Substitutions in a nanobody against a RelE/StbE family toxin

The target was a RelE/StbE family addiction module toxin from Pseudomonadota.

Target sequence: MLVIEWTVHALTDVDNIIDFIFDDNPNAAFEMDLLIHDSVQHLAALPYIGRKGRVENTREYVIHPNYLIIYEIALNHLRILSVLHVRKEYP

Starting nanobody, numbered sequentially along the chain: EVQLVESGGGVVQPGRSLRLSCAASGFTFSGSYMHWVRQAPGKGLEWIGYITYTGSARYNPSLKSLVTISRDDSTNTLYLQMNSLRAEDTAIYYCAKNKPGVPTLELTEENFYWGKGTLVTVSS

Folding the sequences together gives this model.
Amino acid sequence: MLVIEWTVHALTDVDNIIDFIFDDNPNAAFEMDLLIHDSVQHLAALPYIGRKGRVENTREYVIHPNYLIIYEIALNHLRILSVLHVRKEYP
Amino acid sequence: EVQLVESGGGVVQPGRSLRLSCAASGFTFSGSYMHWVRQAPGKGLEWIGYITYTGSARYNPSLKSLVTISRDDSTNTLYLQMNSLRAEDTAIYYCAKNKPGVPTLELTEENFYWGKGTLVTVSS
Repeated sequence: MLVIEWTVHALTDVDNIIDFIFDDNPNAAFEMDLLIHDSVQHLAALPYIGRKGRVENTREYVIHPNYLIIYEIALNHLRILSVLHVRKEYP
Repeated sequence: EVQLVESGGGVVQPGRSLRLSCAASGFTFSGSYMHWVRQAPGKGLEWIGYITYTGSARYNPSLKSLVTISRDDSTNTLYLQMNSLRAEDTAIYYCAKNKPGVPTLELTEENFYWGKGTLVTVSS
């Protein structure tokens, strides 16, 4: 199980997503908050279940029809780089 | 057995600050989301906010400027800091934890483990 490293950018992404949902549906926001964090725990145990990302050395894991996690696998770490809407263009 | 014990309540004057504590045991506190909820006399339960296990807190928008939730995983303690207290903040304050597999903000005995509560009275 890899050690989880949250980047400041990724934590900000989560805050923004949750705040946006919370305005309309606090219960859905809470469910999403839990889903994001549970998914990161799952990735730490099975880091290769995500697909290769658009940026070299990154991977994507779809956690919800509308959201995915962008991450990288380092020596003993799982680094969470972003949490994005699946239709959002990136890099 | 999940146990949640609130403390720090009492009588305070309007405009003052107060910090409540919740001592937790019987579960892995550092891996859990924790909630604060209050109930004013004769009113329903009002959700104050929750804090994730990474320490990010989410608040009821009507209370966001007045409260701060924090946690200390080394002592299994949840905190609620309340500032600029008003008479309408008089309530029993509870800490709460979702039951396993019940990811909801519906504030019921079926969905949450509850503490016994601590009374805060804001009075001149």

All structures and effects on binding described here were computed, not measured.

Step 1 made the substitution Arg58→Met in the binder's CDR2. Arg58 had rested against target Asp15 and Ile18 and formed salt bridges with Asp15 and Asp33. The binder bearing Arg58→Met was predicted to fall far short of the starting design, which remained the template for further substitutions. The variant could not be placed reliably on the target. Methionine is long and flexible but uncharged, so the loss of the salt bridges was the likely cause.

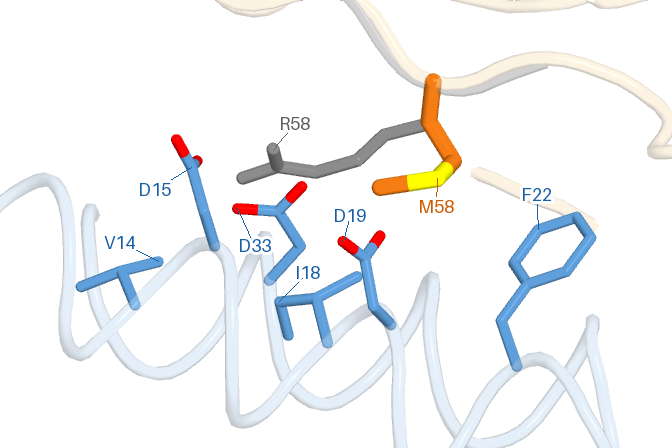
Arg58→Met laid onto the template's pose, with the old side chain gray, the new one orange, and target residues including Asp15, Ile18 and Asp33 blue. Dashes in these pictures mark polar contacts in a single prediction; the text counts only contacts that most of the models share.

Step 2 tried Tyr53→Pro in CDR2, where the tyrosine had touched target His37 and hydrogen-bonded to its backbone and to Gln41. For this variant the predicted affinity improved, and it became the template. Pro53 made no lasting contact, but the binder's neighbouring Thr52 now met target His37. The contacts alone did not explain the gain; proline may have restrained the loop in a useful shape.

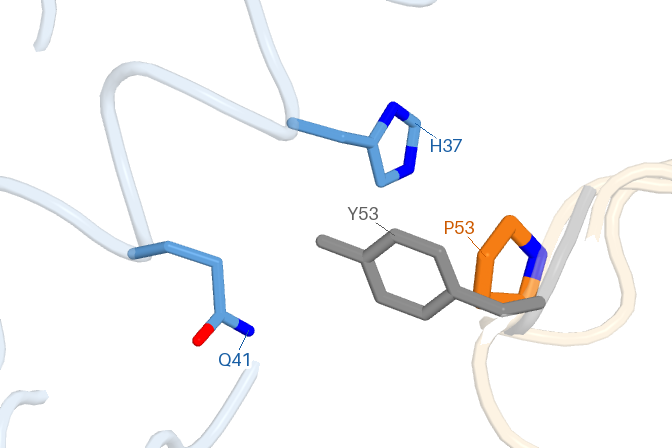
Tyr53→Pro beside target His37 and Gln41.

Step 3 introduced Tyr50→Phe in CDR2. Tyr50 had lain against target Phe30 and Asp33, with a hydrogen bond to Asp33. The binder with Phe50 was predicted to bind far more weakly than the template and was set aside. The ring kept Phe30 but lost Asp33, while binder Tyr33 gained a hydrogen bond to the backbone of target Leu34. Since only a hydroxyl had been removed, its bond to the aspartate appeared important.

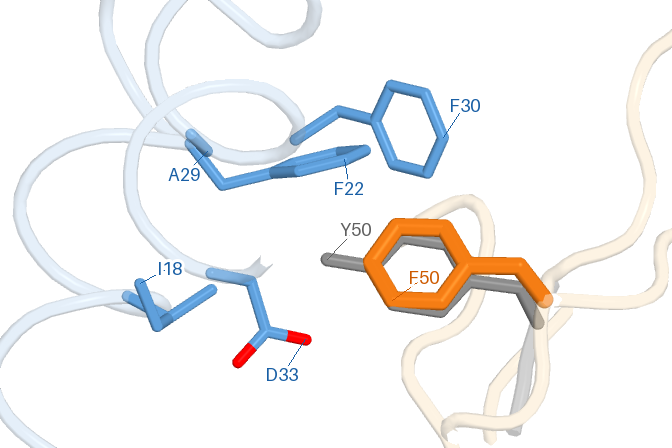
Tyr50→Phe with target Phe30, Asp33 and nearby residues.

In step 4, the same tyrosine, partner to target Phe30 and Asp33, was changed through Tyr50→Glu. The binder's computed affinity fell sharply, and the template was kept. No dependable binding arrangement emerged. Glutamate removed the aromatic ring and would have put a negative charge near target Asp33, and both changes probably hurt.

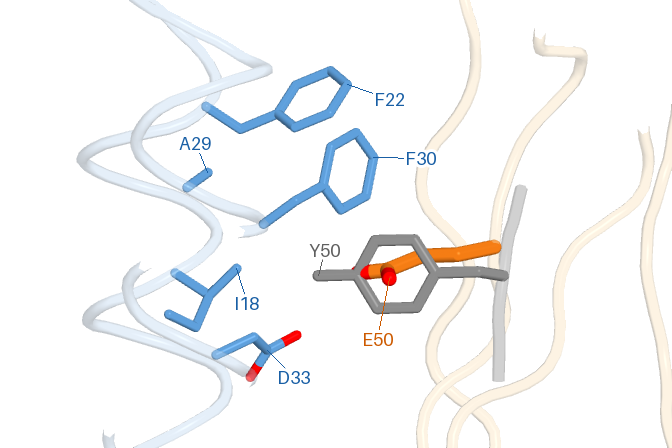
Tyr50→Glu with target Ile18, Phe22, Ala29, Phe30 and Asp33.

Step 5 made Leu105→Ala in CDR3. The leucine had nestled against target Pro26 and Phe30, its backbone hydrogen-bonded to Asn27. Predicted binding went down, and the substitution was dropped. Ala105 touched target Asn27, Phe30 and Glu31, and its backbone bond moved to Glu31. Binder Trp47 picked up target Pro26, Asn27 and Phe30, while binder Thr52 lost His37. The interface seemed to rearrange around the missing bulk without making up for it.

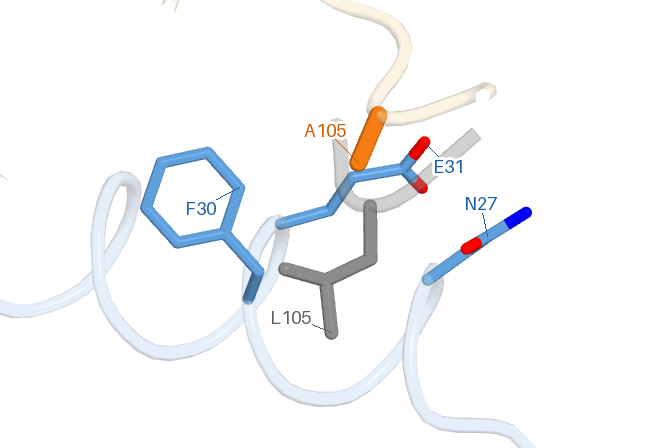
Leu105→Ala near target Asn27, Phe30 and Glu31, with the earlier binder laid onto the new pose.

Step 6 tested Tyr33→Asn in CDR1. The tyrosine had covered target Phe30, Leu34 and His37, with hydrogen bonds to His37 and the backbone of Asp33. The Asn33 form of the binder was predicted to grip the target far less tightly and was not kept. Its position on the target was uncertain. A short polar side chain probably could not cover this largely nonpolar stretch of helix as a ring did.

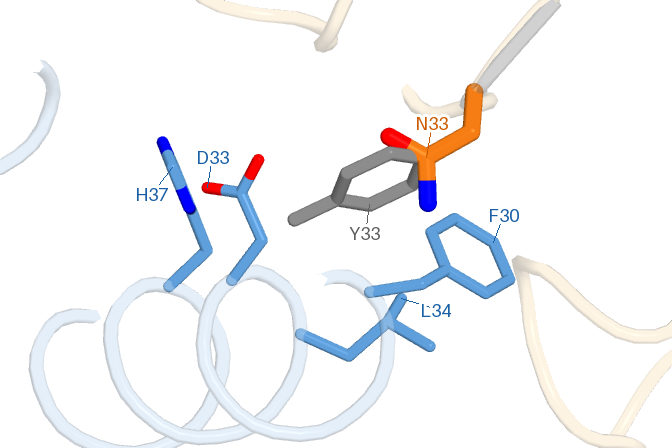
Tyr33→Asn laid onto the template's pose, with target Phe30, Asp33, Leu34 and His37.

Step 7 combined substitutions in CDR2 and CDR3, Ser56→Arg/Pro103→Ile. Ser56 had only grazed target Asp15, and Pro103 had brushed target Phe30, Glu31 and Leu34. The binder bearing both was predicted to outperform the template by a wide margin and replaced it. Arg56 lay against target Leu11 and formed a salt bridge with Asp15, while Ile103 settled onto target Glu31 and Leu34. Charge pairing and added nonpolar contact could both have helped, and this step did not separate them.

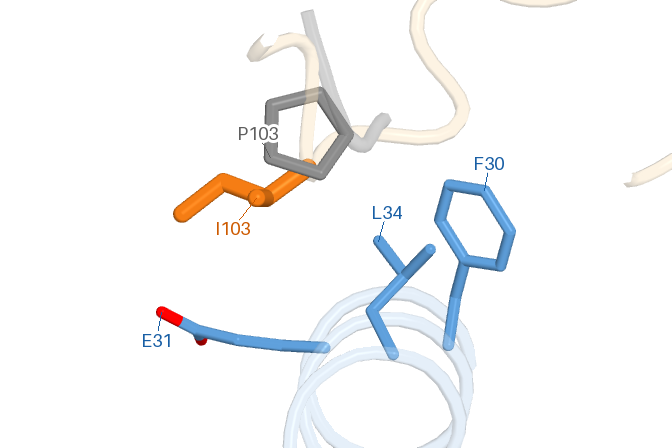
Pro103→Ile with target Phe30, Glu31 and Leu34.

Step 8 paired Tyr33→Ser/Pro53→His. Tyr33 had contacted target Phe30, Leu34 and His37 and bonded to the Asp33 backbone, whereas Pro53 had scarcely reached His37. For this variant the predicted affinity declined steeply, so the template stood. The binder shifted, with Ser33 holding no stable contact and His53 meeting target Trp6. Binder Arg56 moved its packing from Leu11 to Asp15, and binder Arg58 gained a salt bridge with Asp19. Binder Thr54 and Asn98 lost target Trp6 and Phe30, respectively. Losing the ring at position 33 was a plausible cause, as in step 6, though the histidine may have contributed.

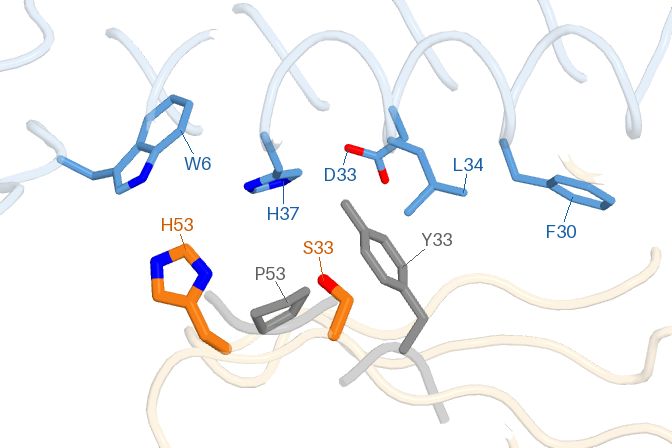
Tyr33→Ser/Pro53→His with target Trp6, Phe30, Asp33, Leu34 and His37.

Step 9 repeated Tyr50→Phe on the newer template, where Tyr50 still touched target Phe30 and hydrogen-bonded to Asp33. The binder with this substitution was again predicted to underperform the template by far and was discarded. Phe50 stayed against both residues, but without the hydrogen bond. Binder Tyr33 gained a bond to target Asp33, and binder Thr54 lost Trp6. Packing alone apparently could not stand in for the hydroxyl.

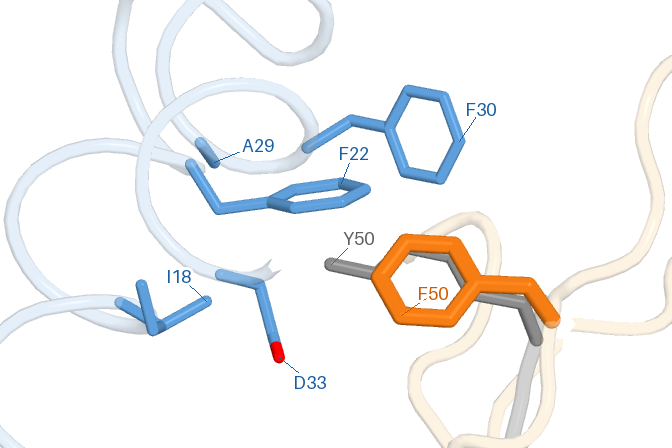
Tyr50→Phe among target residues including Phe30 and Asp33.

In step 10, the binder was modified through Tyr50→Ala, removing both the ring that met target Phe30 and the hydroxyl bonded to Asp33. Its modelled affinity fell, and the template was unchanged. Ala50 had no persistent contact, and the binder moved on the target. Binder Tyr33 and His35 lost Phe30, which framework Trp47 picked up. Tyr33 traded its bond to the target Asp33 backbone for one to the side chain, and binder Arg56 came to rest against Asp15. The penalty was milder than with phenylalanine or glutamate, perhaps because a small neutral residue left room to resettle.

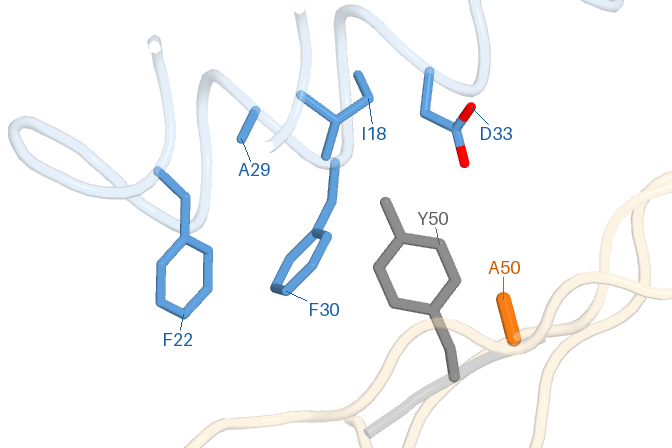
Tyr50→Ala with target Ile18, Phe22, Ala29, Phe30 and Asp33.

Step 11 made Tyr59→Ala in CDR2, at a residue that had only skimmed target Phe22. Predicted binding stayed about where it was, and the template was retained. Ala59 made similarly faint contact with Phe22, suggesting that this ring added little to the interface.

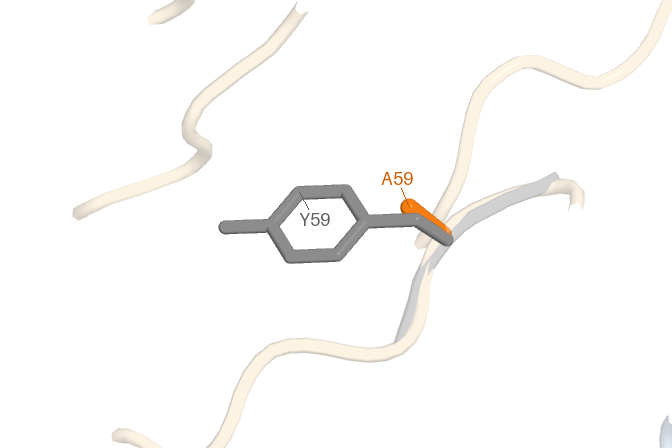
Tyr59→Ala, with no target residue close enough to be drawn.

Step 12 introduced Ile103→Arg/Glu109→Asp in CDR3. Ile103 had leaned on target Glu31 and Leu34, and Glu109 had no regular partner on the target. This form of the binder was predicted to grip about as tightly as the template and was not carried forward. Arg103 kept both contacts and added a hydrogen bond to the target Glu31 backbone and a salt bridge with Asp38; binder Asp109 remained unengaged. The new polar bonds may only have repaid the cost of desolvating and ordering an arginine.

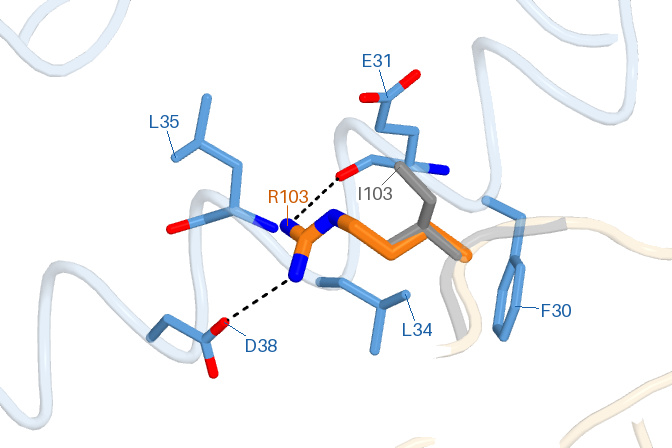
Ile103→Arg with target Phe30, Glu31, Leu34, Leu35 and Asp38.

Step 13 tried Leu105→Gly, at the residue that touched target Pro26 and Phe30 and bonded through its backbone to Asn27. The binder bearing Gly105 was predicted to do far worse than the template, which was kept. Glycine made only a backbone hydrogen bond to target Glu31. Binder Trp47 left target Phe22 for Pro26, Asn27 and Phe30, while binder Thr54 lost Trp6 and binder Ile103 lost Glu31. Together with step 5, this suggested that the penalty grew as the side chain shrank, with glycine's flexibility a possible added cost.

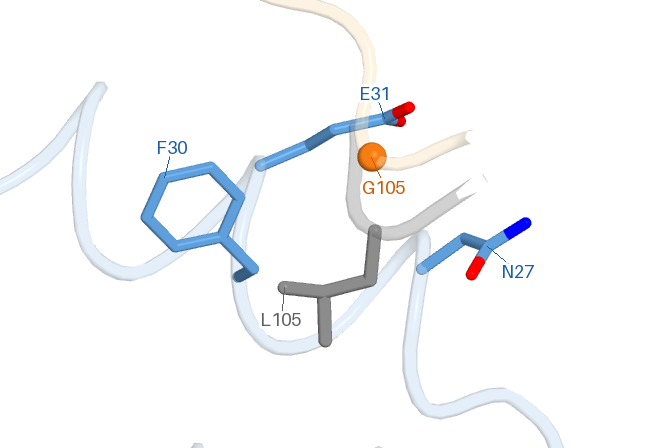
Leu105→Gly near target Asn27, Phe30 and Glu31, with the earlier binder laid onto the new pose.

Step 14 made Arg58→Phe/Tyr59→Phe. Arg58 had bridged target Asp15 and Asp33 and touched Ile18, while Tyr59 lay at the fringe of target Phe22. For this variant the computed affinity declined greatly, and neither substitution was kept. Phe58 sat against target Ile18 and Phe22, and Phe59 stayed marginal. Binder Arg56 moved its packing from Leu11 to Asp15, and binder Leu105 gained packing against Asn27, but binder Thr54 and Asn98 lost Trp6 and Phe30. Since position 59 had tolerated alanine and position 58 had not tolerated methionine, the missing salt bridges were the likelier cause.

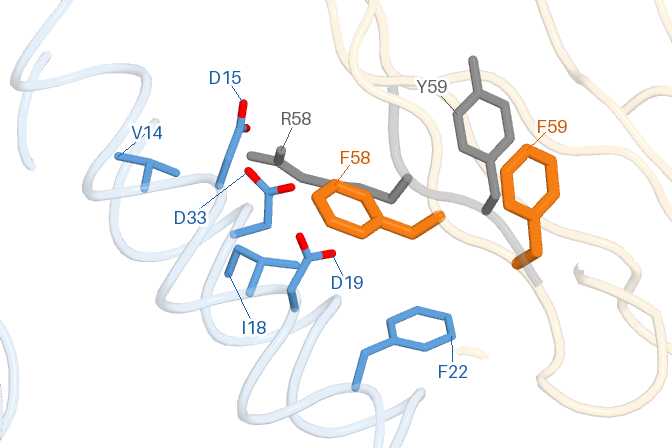
Arg58→Phe/Tyr59→Phe with target residues including Asp15, Ile18, Phe22 and Asp33.

Step 15 tested Arg56→Met, where the arginine had lain along target Leu11 and paired with Asp15. The binder with Met56 was predicted to trail the template by a large margin and was dropped. Methionine touched Asp15 but could not form a salt bridge, and its position no longer contacted Leu11. A long side chain without the charge seemed insufficient.

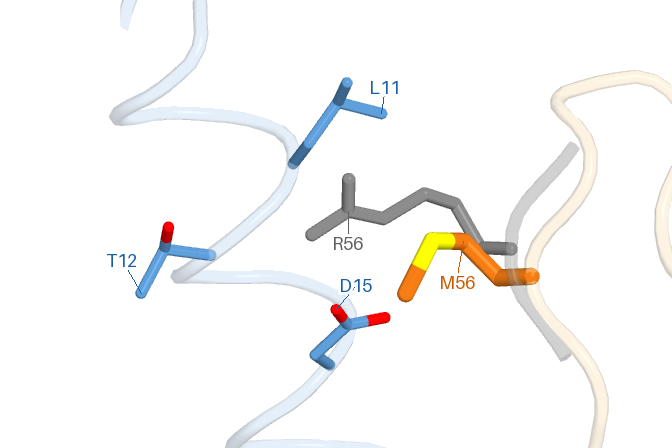
Arg56→Met with target Leu11, Thr12 and Asp15.

In step 16, that same partner of target Leu11 and Asp15 was changed through Arg56→Thr. The binder's expected affinity fell far below the template's, so arginine stayed. Thr56 hardly reached Asp15, binder Arg58 lost its packing against that residue, and binder Asn98 lost target Phe30. Both neutral replacements pointed to a need for positive charge with enough reach, and suggested that Arg56 had contributed to the gain in step 7.

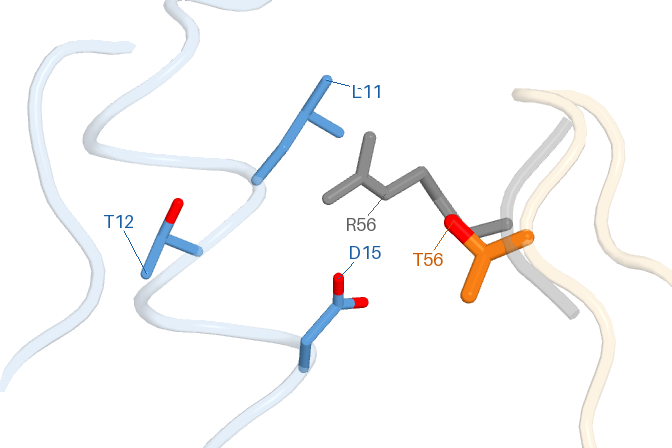
Arg56→Thr beside target Leu11, Thr12 and Asp15.

Step 17 made Tyr33→Phe. The template's tyrosine had rested on target Phe30, Leu34 and His37 and hydrogen-bonded to the Asp33 backbone. Predicted binding went up, and the variant became the template. Phe33 lay against target Phe30, Asp33, Leu34 and His37 with no hydrogen bond. Read alongside the asparagine and serine variants, this suggested that the ring was what mattered here, and that burying the hydroxyl had cost more than its bond returned.

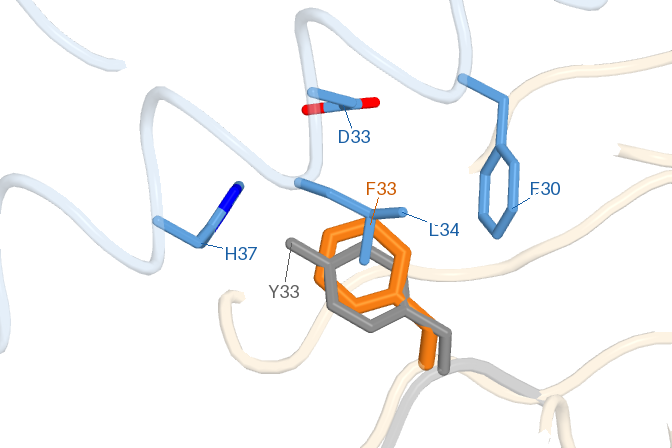
Tyr33→Phe with target Phe30, Asp33, Leu34 and His37.

The best design overall carried Tyr33→Phe/Tyr53→Pro/Ser56→Arg/Pro103→Ile. It was predicted to bind far better than the starting nanobody, and its interface was modelled with confidence.

Final sequence: EVQLVESGGGVVQPGRSLRLSCAASGFTFSGSFMHWVRQAPGKGLEWIGYITPTGRARYNPSLKSLVTISRDDSTNTLYLQMNSLRAEDTAIYYCAKNKPGVITLELTEENFYWGKGTLVTVSS

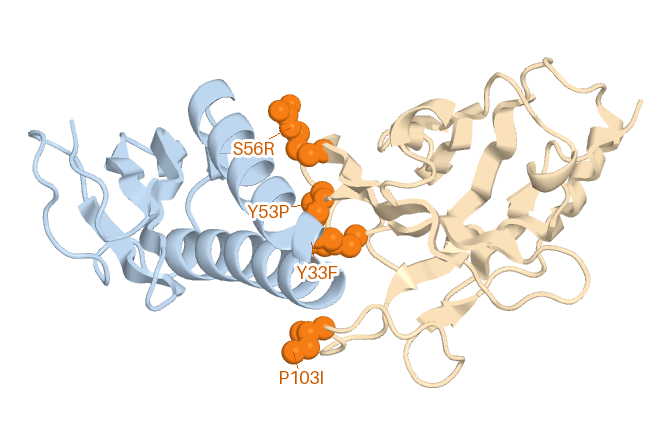
The whole final complex, with the target pale blue, the binder pale orange, and the side chains that differ from the start as orange spheres.

The predictions favored a binder that paired with the target's aspartates and covered the nonpolar helical surface around its Phe30. The aspartates were served by CDR2: Arg56 paired with target Asp15, Arg58 bridged Asp15 and Asp33, and Tyr50 offered its hydroxyl to Asp33 and its ring to Phe30. The nonpolar surface was best served by an aromatic ring at binder position 33, preferably phenylalanine, and by the bulk of leucine at 105 against target Pro26 and Phe30. Binder His35 and Asn98 also met Phe30, Trp47 and Pro61 met target Phe22, and Thr54 met target Trp6 and Leu11, though these binder positions were not varied.

Elsewhere on the binder, the predictions preferred proline to tyrosine at 53, accepted alanine at 59, and appeared to accept either isoleucine or arginine at 103. They argued against neutral residues at 56 or 58, small polar residues at 33, a shorter side chain at 105, and every replacement tried for Tyr50. They also favored judging each hydroxyl by its surroundings: the same change from tyrosine to phenylalanine raised predicted binding at position 33 and sharply lowered it at position 50.